Mutating a minibinder against the RsbT antagonist protein RsbS

The binder covers a patch of the bacterial RsbT antagonist protein RsbS made up of a helix, the loops on either side of it, a short strand and the start of a further helix. The binder is a 63-residue miniprotein that faces this surface with two helices. All structures and binding effects described here are computed, and none has been measured.

Target sequence: MTSGPRLFSILRQGSILIASIHTALDDSQLERFREDLIDRIGRDRAKGVIIDVAALDVVDSFATRTLRGIAEMARLRGAQTVVVGIQPDVAFVIVQLGMDTGSLVTALDLEEGLTHLAATAGASIGPAR

Starting binder sequence: SPITREEFEKKAKEKLDSAFKYLDDNADILFPGDSPEEIKEKKKKLKRILYNAFENYLSKYDQ

The predicted pose of the binder on its target:
């Protein structure tokens, strides 16, 4: 669906989905983001998901729980999630909320996120096992 | 804001240290019902997330 200014985008690169949040999302927009991303993970049989939050200066408890829920749902569908671009104030909120995301991985940016997912796929298949 | 890299790094480190202290002081409250071992592991993971976010963000200051 194409509409006015994009609030978020979800692009596919092979078996990896790259979801970018371009601005702060309100609760209903966050729920739409979650629904769209989870649906794309299933339809595209994604093995990896990158969520780019570099544009976010601040988050609240609903946003943090929504991102955690996405990572857990992706994991249940066989996809590893990497969050990139977490700013320090955002990380502090995650800590204050006591976020438990054993499967959540962070990286500097999209390039490092892609490198991480490629290395994880290689480790699963590669001889260094 | 128009601050120097040194000033930004100092403020970021102060925030990081404050977050670690908050976790250490409040772990039992943040994770009700968890065993001491589970709390230790959750604390370790959150500290890693904090450290990585500050380190990554600082590496982009000059970009």
């Amino acid at each position: 669906m194409t509409s006015g200014p994009r609030l978020f985008s979800i692009l596919r690169q092979g078996s990896i989905l790259i979801a970018s949040i371009h601005t702060a999302l309100d609760d209903s927009q966050l729920e739409r983001f979650r629904e769209d991303l989870i649906d794309r993970i299933g339809r595209d049989r994604a093995k990896g998901v990158i969520i780019d939050v570099a544009a976010l200066d601040v988050v609240d408890s609903f946003a943090t729980r929504t991102l955690r829920g996405i990572a857990e749902m992706a994991r249940l569908r066989g996809a590893q999630t990497v969050v990139v671009g977490i700013q320090p104030d955002v990380a502090f909120v995650i800590v204050q909320l006591g976020m438990d995301t054993g499967s959540l991985v962070t990286a500097l940016d999209l390039e490092e996120g892609l490198t991480h997912l490629a290395a994880t796929a290689g480790a699963s298949i590669g001889p260094a096992r | 804001s128009p601050i120097t890299r040194e000033e930004f790094e100092k403020k970021a480190k102060e925030k990081l240290d404050s977050a670690f202290k908050y976790l250490d002081d409040n772990a039992d409250i943040l994770f009700p019902g968890d065993s001491p071992e589970e709390i230790k592991e959750k604390k370790k993971k959150l500290k890693r997330i904090l450290y990585n976010a500050f380190e990554n963000y600082l590496s982009k200051y000059d970009q």

Each mutant is made from the best design so far and compared with it. Mutations are always in the binder, and every residue numbered above 63 belongs to the target. The starting design cannot be placed on the target with confidence.

Lys42His/Leu50Met is predicted to leave the design a weaker binder. Both positions lie in the binder's second helix. With no reliable pose before or after, contacts cannot explain the loss, and the starting design is kept.

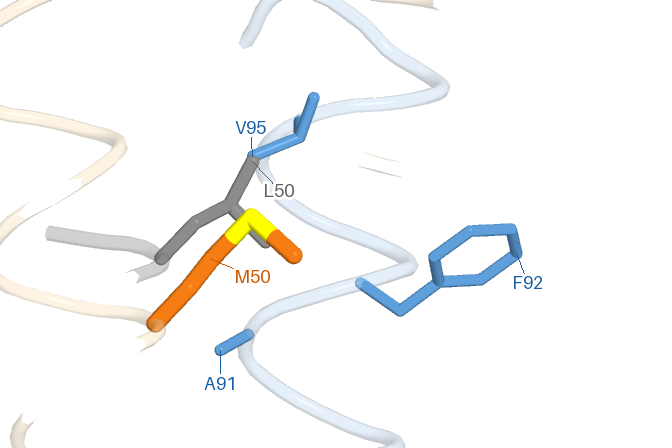
Leu50Met, with the old side chain in gray, the new one in orange and target residues Ala91, Phe92 and Val95 in blue. Throughout, dashed lines are the polar contacts of just the one model drawn; a bond that most other predictions lack is treated as absent in the text.

In this model, Leu23Ile/Phe54Leu appears to leave the binder worse at binding the target. Both swaps, one in each helix, keep a hydrophobic side chain but alter its shape. The pose remains uncertain, so the cause is unclear, and the pair is dropped.

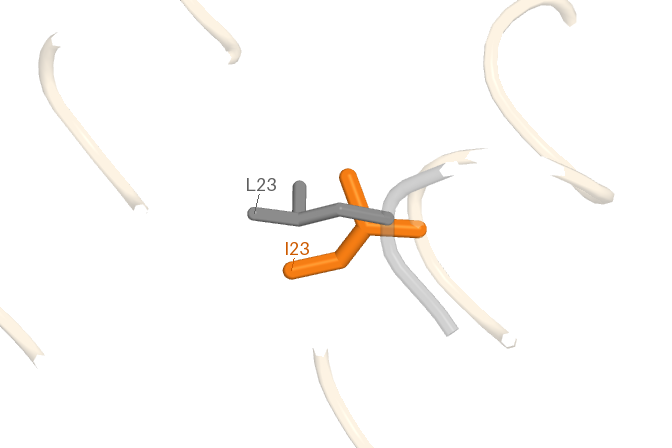
Leu23Ile, with the old binder laid onto the new pose and no target residue near enough to draw.

Ser59Lys leaves the binder's predicted hold on the target tighter than that of the starting design. A confident pose now emerges, in which Lys59, on the second helix, forms a salt bridge with target Asp109. Lysine has the reach and positive charge that serine lacks, which plausibly helps settle the binder in place. This becomes the best design so far.

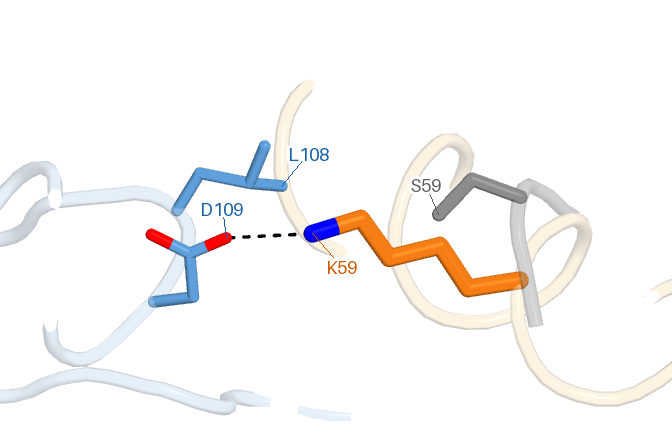
Ser59Lys near target Leu108 and Asp109, with the old binder laid onto the new pose.

In the presence of Lys42Met, modelled binding appears diminished. Lys42 rests against target Asp100 and forms a salt bridge with it, whereas the methionine mutant can no longer be placed reliably. Methionine is similarly long but neutral, which suggests that the charge matters. Lys42 stays.

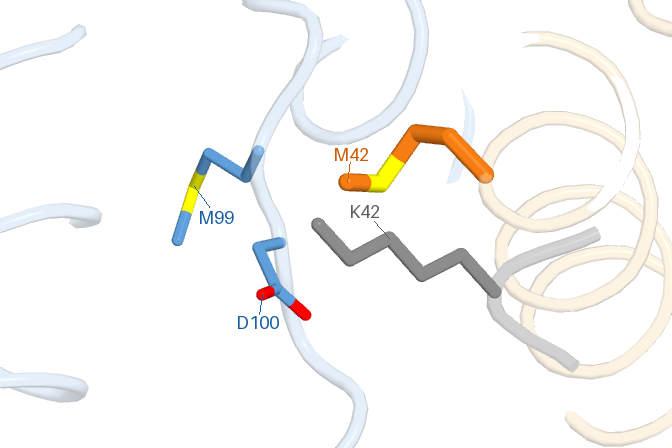
Lys42Met beside target Met99 and Asp100.

The computed result for Asn56Gln is a loss of binding. Asn56, on the second helix, lies against target Gly85 and hydrogen bonds to the backbone of Ile86 and Leu108. With glutamine, the pose becomes uncertain. The same amide on a longer side chain probably no longer fits those backbone groups, and Asn56 is retained.

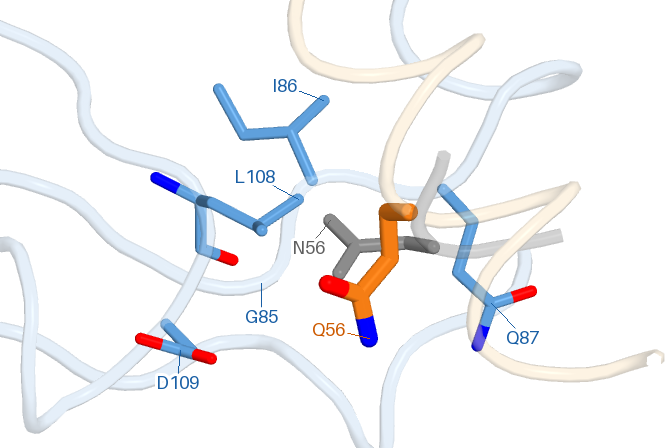
Asn56Gln among target Gly85, Ile86, Gln87, Leu108 and Asp109.

Asn52Ile/Ala53Gly is predicted to make the design a far stronger binder. On the second helix, Asn52 touches target Leu108, while Ile52 lies along Thr106, Ala107 and Leu108. Next door, Ala53 sits against target Ile86, Gln87 and Pro88, while Gly53 only grazes these and Ala91. Elsewhere, binder Leu46 gains contact with target Val95, and Ile49 with Ile94.

Isoleucine may offer the strand a better nonpolar surface while glycine lets the helix settle closer, but neither is tested alone. Both are carried forward.

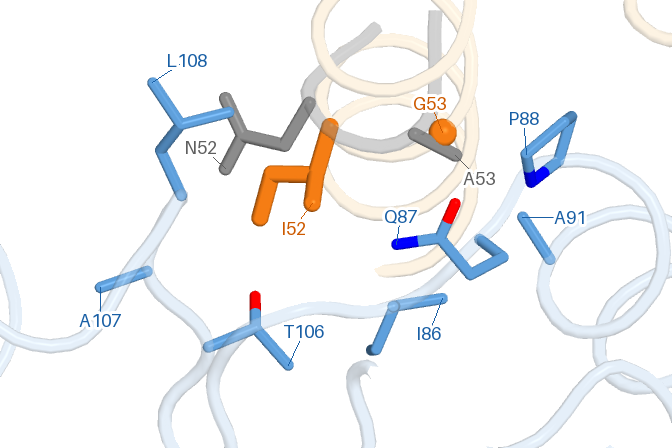
Asn52Ile/Ala53Gly with target Ile86 to Pro88, Ala91 and Thr106 to Leu108.

In this model, Leu30Phe/Asn56Asp appears to leave the binder far worse at binding the target. Position 30, on the first helix, touches target Gly98 with either side chain. Asp56, however, lies against Pro88 and lacks asparagine's hydrogen bonds to the backbone of Ile86 and Leu108. Binder Leu50 also loses contact with Ala91. A charged aspartate side chain cannot donate hydrogen bonds, a likely cause, although the phenylalanine may contribute. Neither is kept.

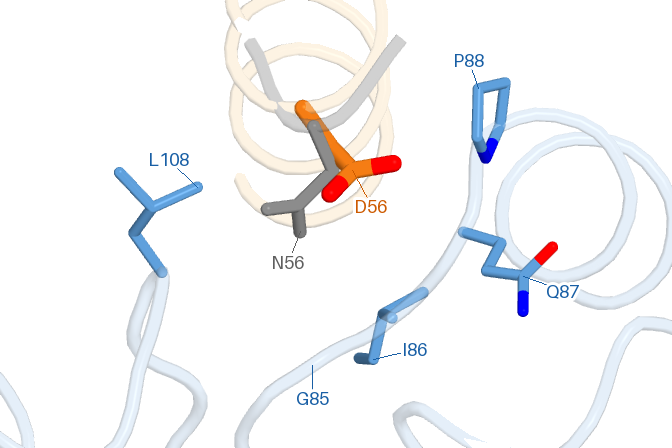
Asn56Asp beside target Gly85 to Pro88 and Leu108.

Ala19Leu leaves the predicted hold looser than that of the best design so far. At this first-helix position, alanine and leucine both meet target Phe92, so the contacts do not explain the loss. The space may simply suit a small side chain, and Ala19 stays.

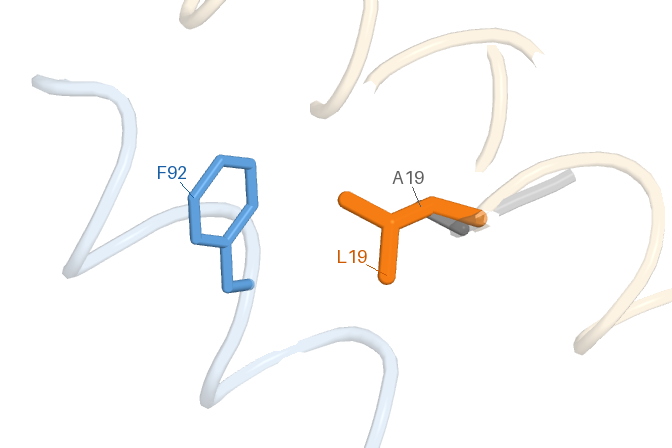
Ala19Leu next to target Phe92.

With Tyr22Ser, computed binding appears diminished. Tyr22 reaches from the first helix to target Gln96, whereas serine makes no lasting contact. The large ring seems to cover a part of the target helix that serine cannot reach, and it is retained.

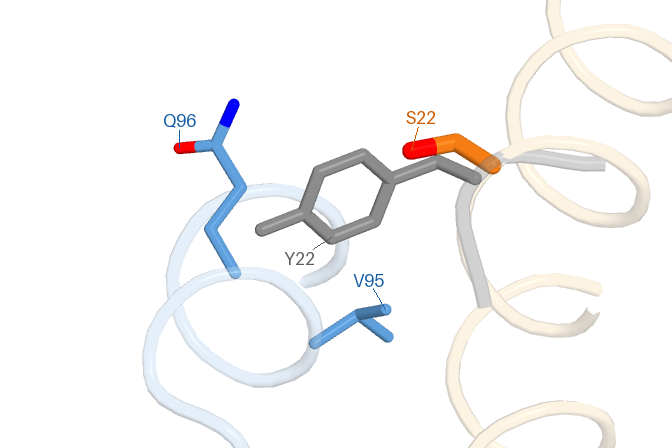
Tyr22Ser with target Val95 and Gln96.

The prediction for Lys45Tyr/Leu46Arg is a loss of binding. On the second helix, Lys45 hydrogen bonds to the backbone of target Gly102. Tyr45 bonds instead to the backbone of Thr101 and Leu104, and lies against these and Gly102. Arg46 keeps leucine's contact with Val95 and adds hydrogen bonds to the backbone of Gly98 and Met99.

Meanwhile, binder Phe31 loses Gly98 and Ile49 loses Thr106. New contacts need not mean a better interface: the bulkier pair may disturb nearby packing, and arginine may pay a price for shedding water. Both are dropped.

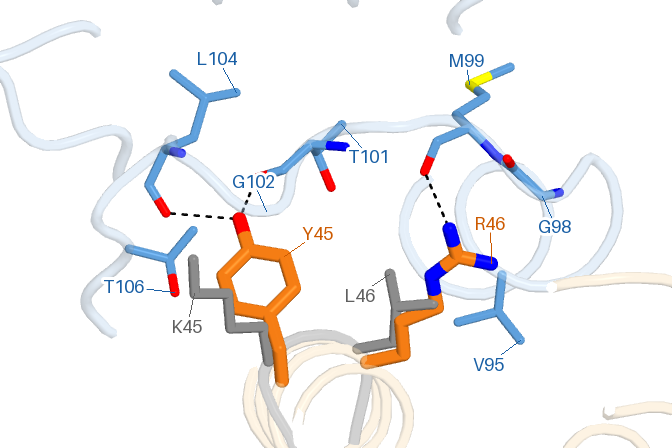
Lys45Tyr/Leu46Arg with target Val95, Gly98, Met99, Thr101, Gly102, Leu104 and Thr106.

Glu55Arg/Tyr57Gln is expected to leave the design a stronger binder. Glu55, on the second helix, only brushes target Leu108, whereas Arg55 lies against it and forms a salt bridge with Glu112. Gln57 keeps tyrosine's contact with Pro88, and binder Asn56 now also packs against Leu108. Reversing the charge near an acidic residue is a natural explanation, though the two mutations are not separated. Both join the best design so far.

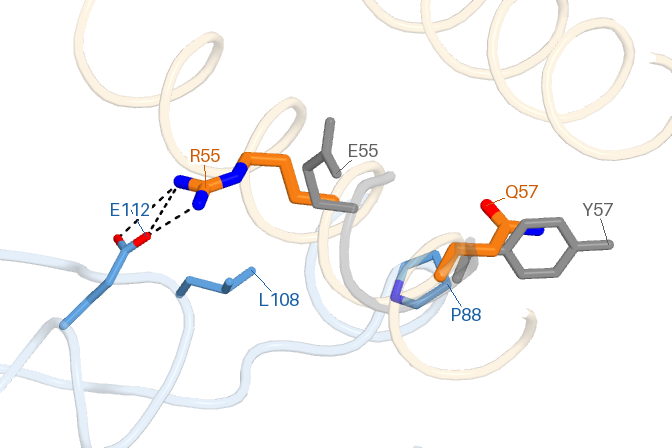
Glu55Arg/Tyr57Gln with target Pro88, Leu108 and Glu112.

In this model, Lys45Asp/Arg48Lys appears to leave the binder no better or worse at binding the target. Asp45 gives up the hydrogen bond to target Gly102 and just skims it and Thr101. A helical turn away, Lys48 preserves arginine's hydrogen bond to the Thr106 backbone. Binder Ile49 gains contact with Thr101, while Asn56 loses Gly85. These shifts may be minor or may cancel, and the pair is not adopted.

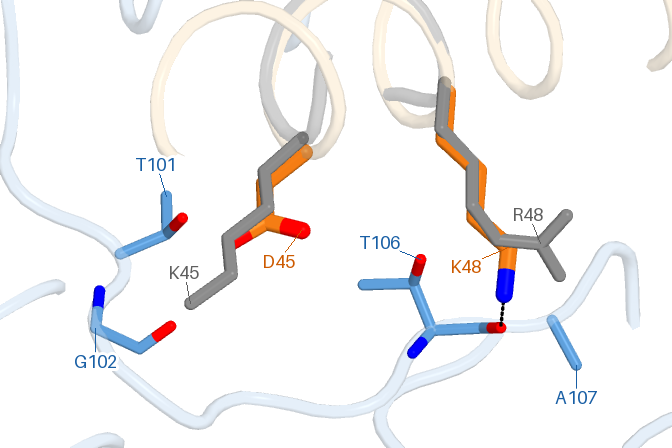
Lys45Asp/Arg48Lys near target Thr101, Gly102, Thr106 and Ala107.

Lys42Ala/Ile49Val leaves the modelled hold on the target looser. Ala42 loses the packing and salt bridge with target Asp100. On the same helix, the shorter Val49 still meets Ile86, Ala91 and Ile94 but no longer reaches Thr106. Either change could hurt, although the earlier Lys42Met result points to the missing charge. Both are discarded.

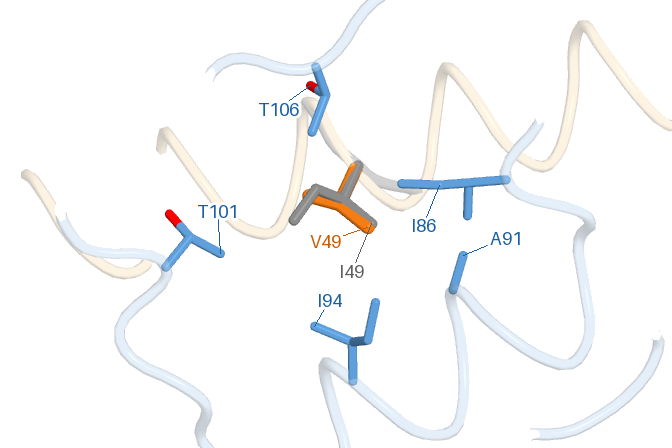
Ile49Val among target Ile86, Ala91, Ile94, Thr101 and Thr106.

In the presence of Leu16Tyr, predicted binding appears greatly diminished. Leu16, on the first helix, has no persistent contact with the target, while Tyr16 reaches Phe92. Binder Tyr22 gains a hydrogen bond to the Gln96 backbone but leaves Val95, Leu50 leaves Ala91, and Asn56 leaves Gly85. The added ring may wedge the binder out of its better seating, and Leu16 is kept.

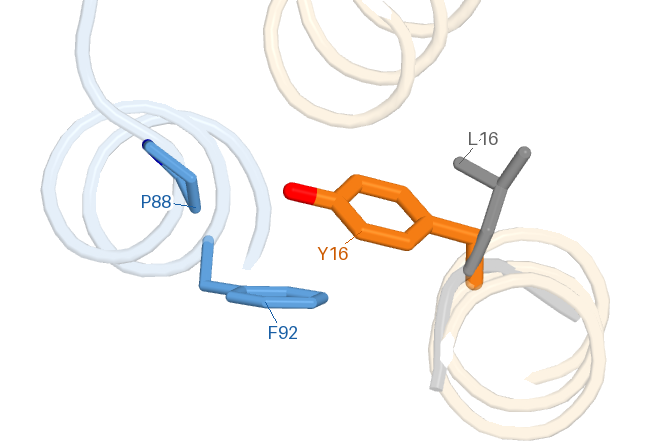
Leu16Tyr beside target Pro88 and Phe92.

The computed result for Lys42Glu/Leu46Phe is a loss of binding. Glu42 loses contact with target Asp100, whose negative charge it now shares. Phe46 extends beyond leucine's partner Val95 to Ile94, Gly98 and Met99, but binder Leu30 and Phe31 both lose Gly98, and Tyr22 trades Val95 for a hydrogen bond to the Gln96 backbone. The broken salt bridge, crowding by the ring or both could be responsible. Neither mutation is kept.

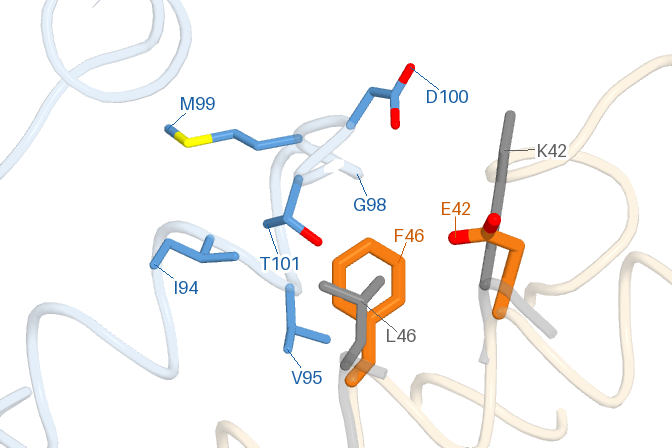
Lys42Glu/Leu46Phe with target Ile94, Val95 and Gly98 to Thr101.

Lys45Asp alone is predicted to leave the design an equally good binder. The hydrogen bond to the backbone of target Gly102 gives way to a glancing contact with Thr101. Binder Ile49 gains Thr101 but loses Ile94 and Thr106, Tyr22 bonds to the Gln96 backbone, and Asn56 loses Gly85. The bond made by Lys45 thus seems dispensable, but with no gain the mutation is not adopted.

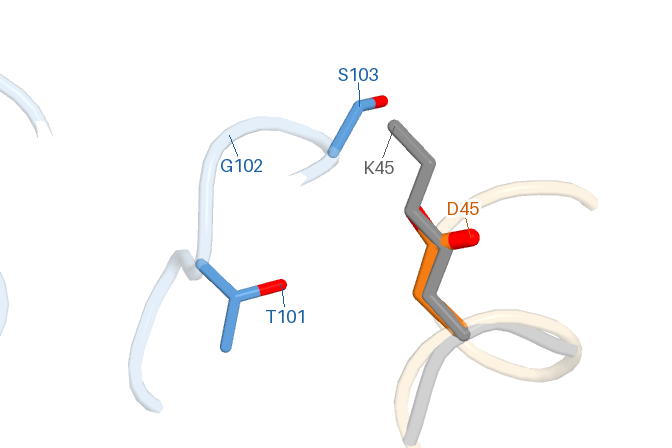
Lys45Asp near target Thr101, Gly102 and Ser103.

The best design overall carries Asn52Ile/Ala53Gly/Glu55Arg/Tyr57Gln/Ser59Lys. It is predicted to bind far better than the starting design, and its interface is modelled with confidence.

Final binder sequence: SPITREEFEKKAKEKLDSAFKYLDDNADILFPGDSPEEIKEKKKKLKRILYIGFRNQLKKYDQ

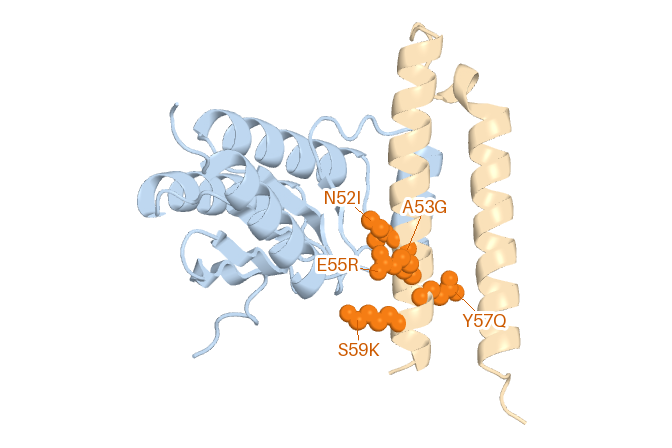
The whole final complex, with the target in pale blue, the binder in pale orange and side chains that differ from the start as orange spheres.

Against this target, the predictions favor a closely fitted hydrophobic center flanked by positive charges. Binder Leu46, Ile49 and Leu50 cover the patch formed by target Ile86, Ala91, Phe92, Ile94 and Val95. Alongside them, a small Ala19 meets Phe92, a large Tyr22 joins Leu23 on Val95, and Leu30 and Phe31 cover Gly98. Isoleucine at 52, against the target strand, and glycine at 53 are favored as a pair.

Around this center, the predictions favor binder Lys42 facing target Asp100, Lys59 facing Asp109, and Arg55, introduced with Gln57, facing Glu112. Lys15 also pairs with Asp89, though it is never varied. Position 56 prefers asparagine, whose short amide bonds to the target backbone, while position 45 accepts lysine or aspartate. The changes to avoid are removing the positive charge at 42, replacing Asn56 with glutamine or aspartate, shrinking Tyr22, and adding bulk at 16 or 19. Larger residues at 46, tried only alongside other mutations, also look unfavorable despite the contacts they add.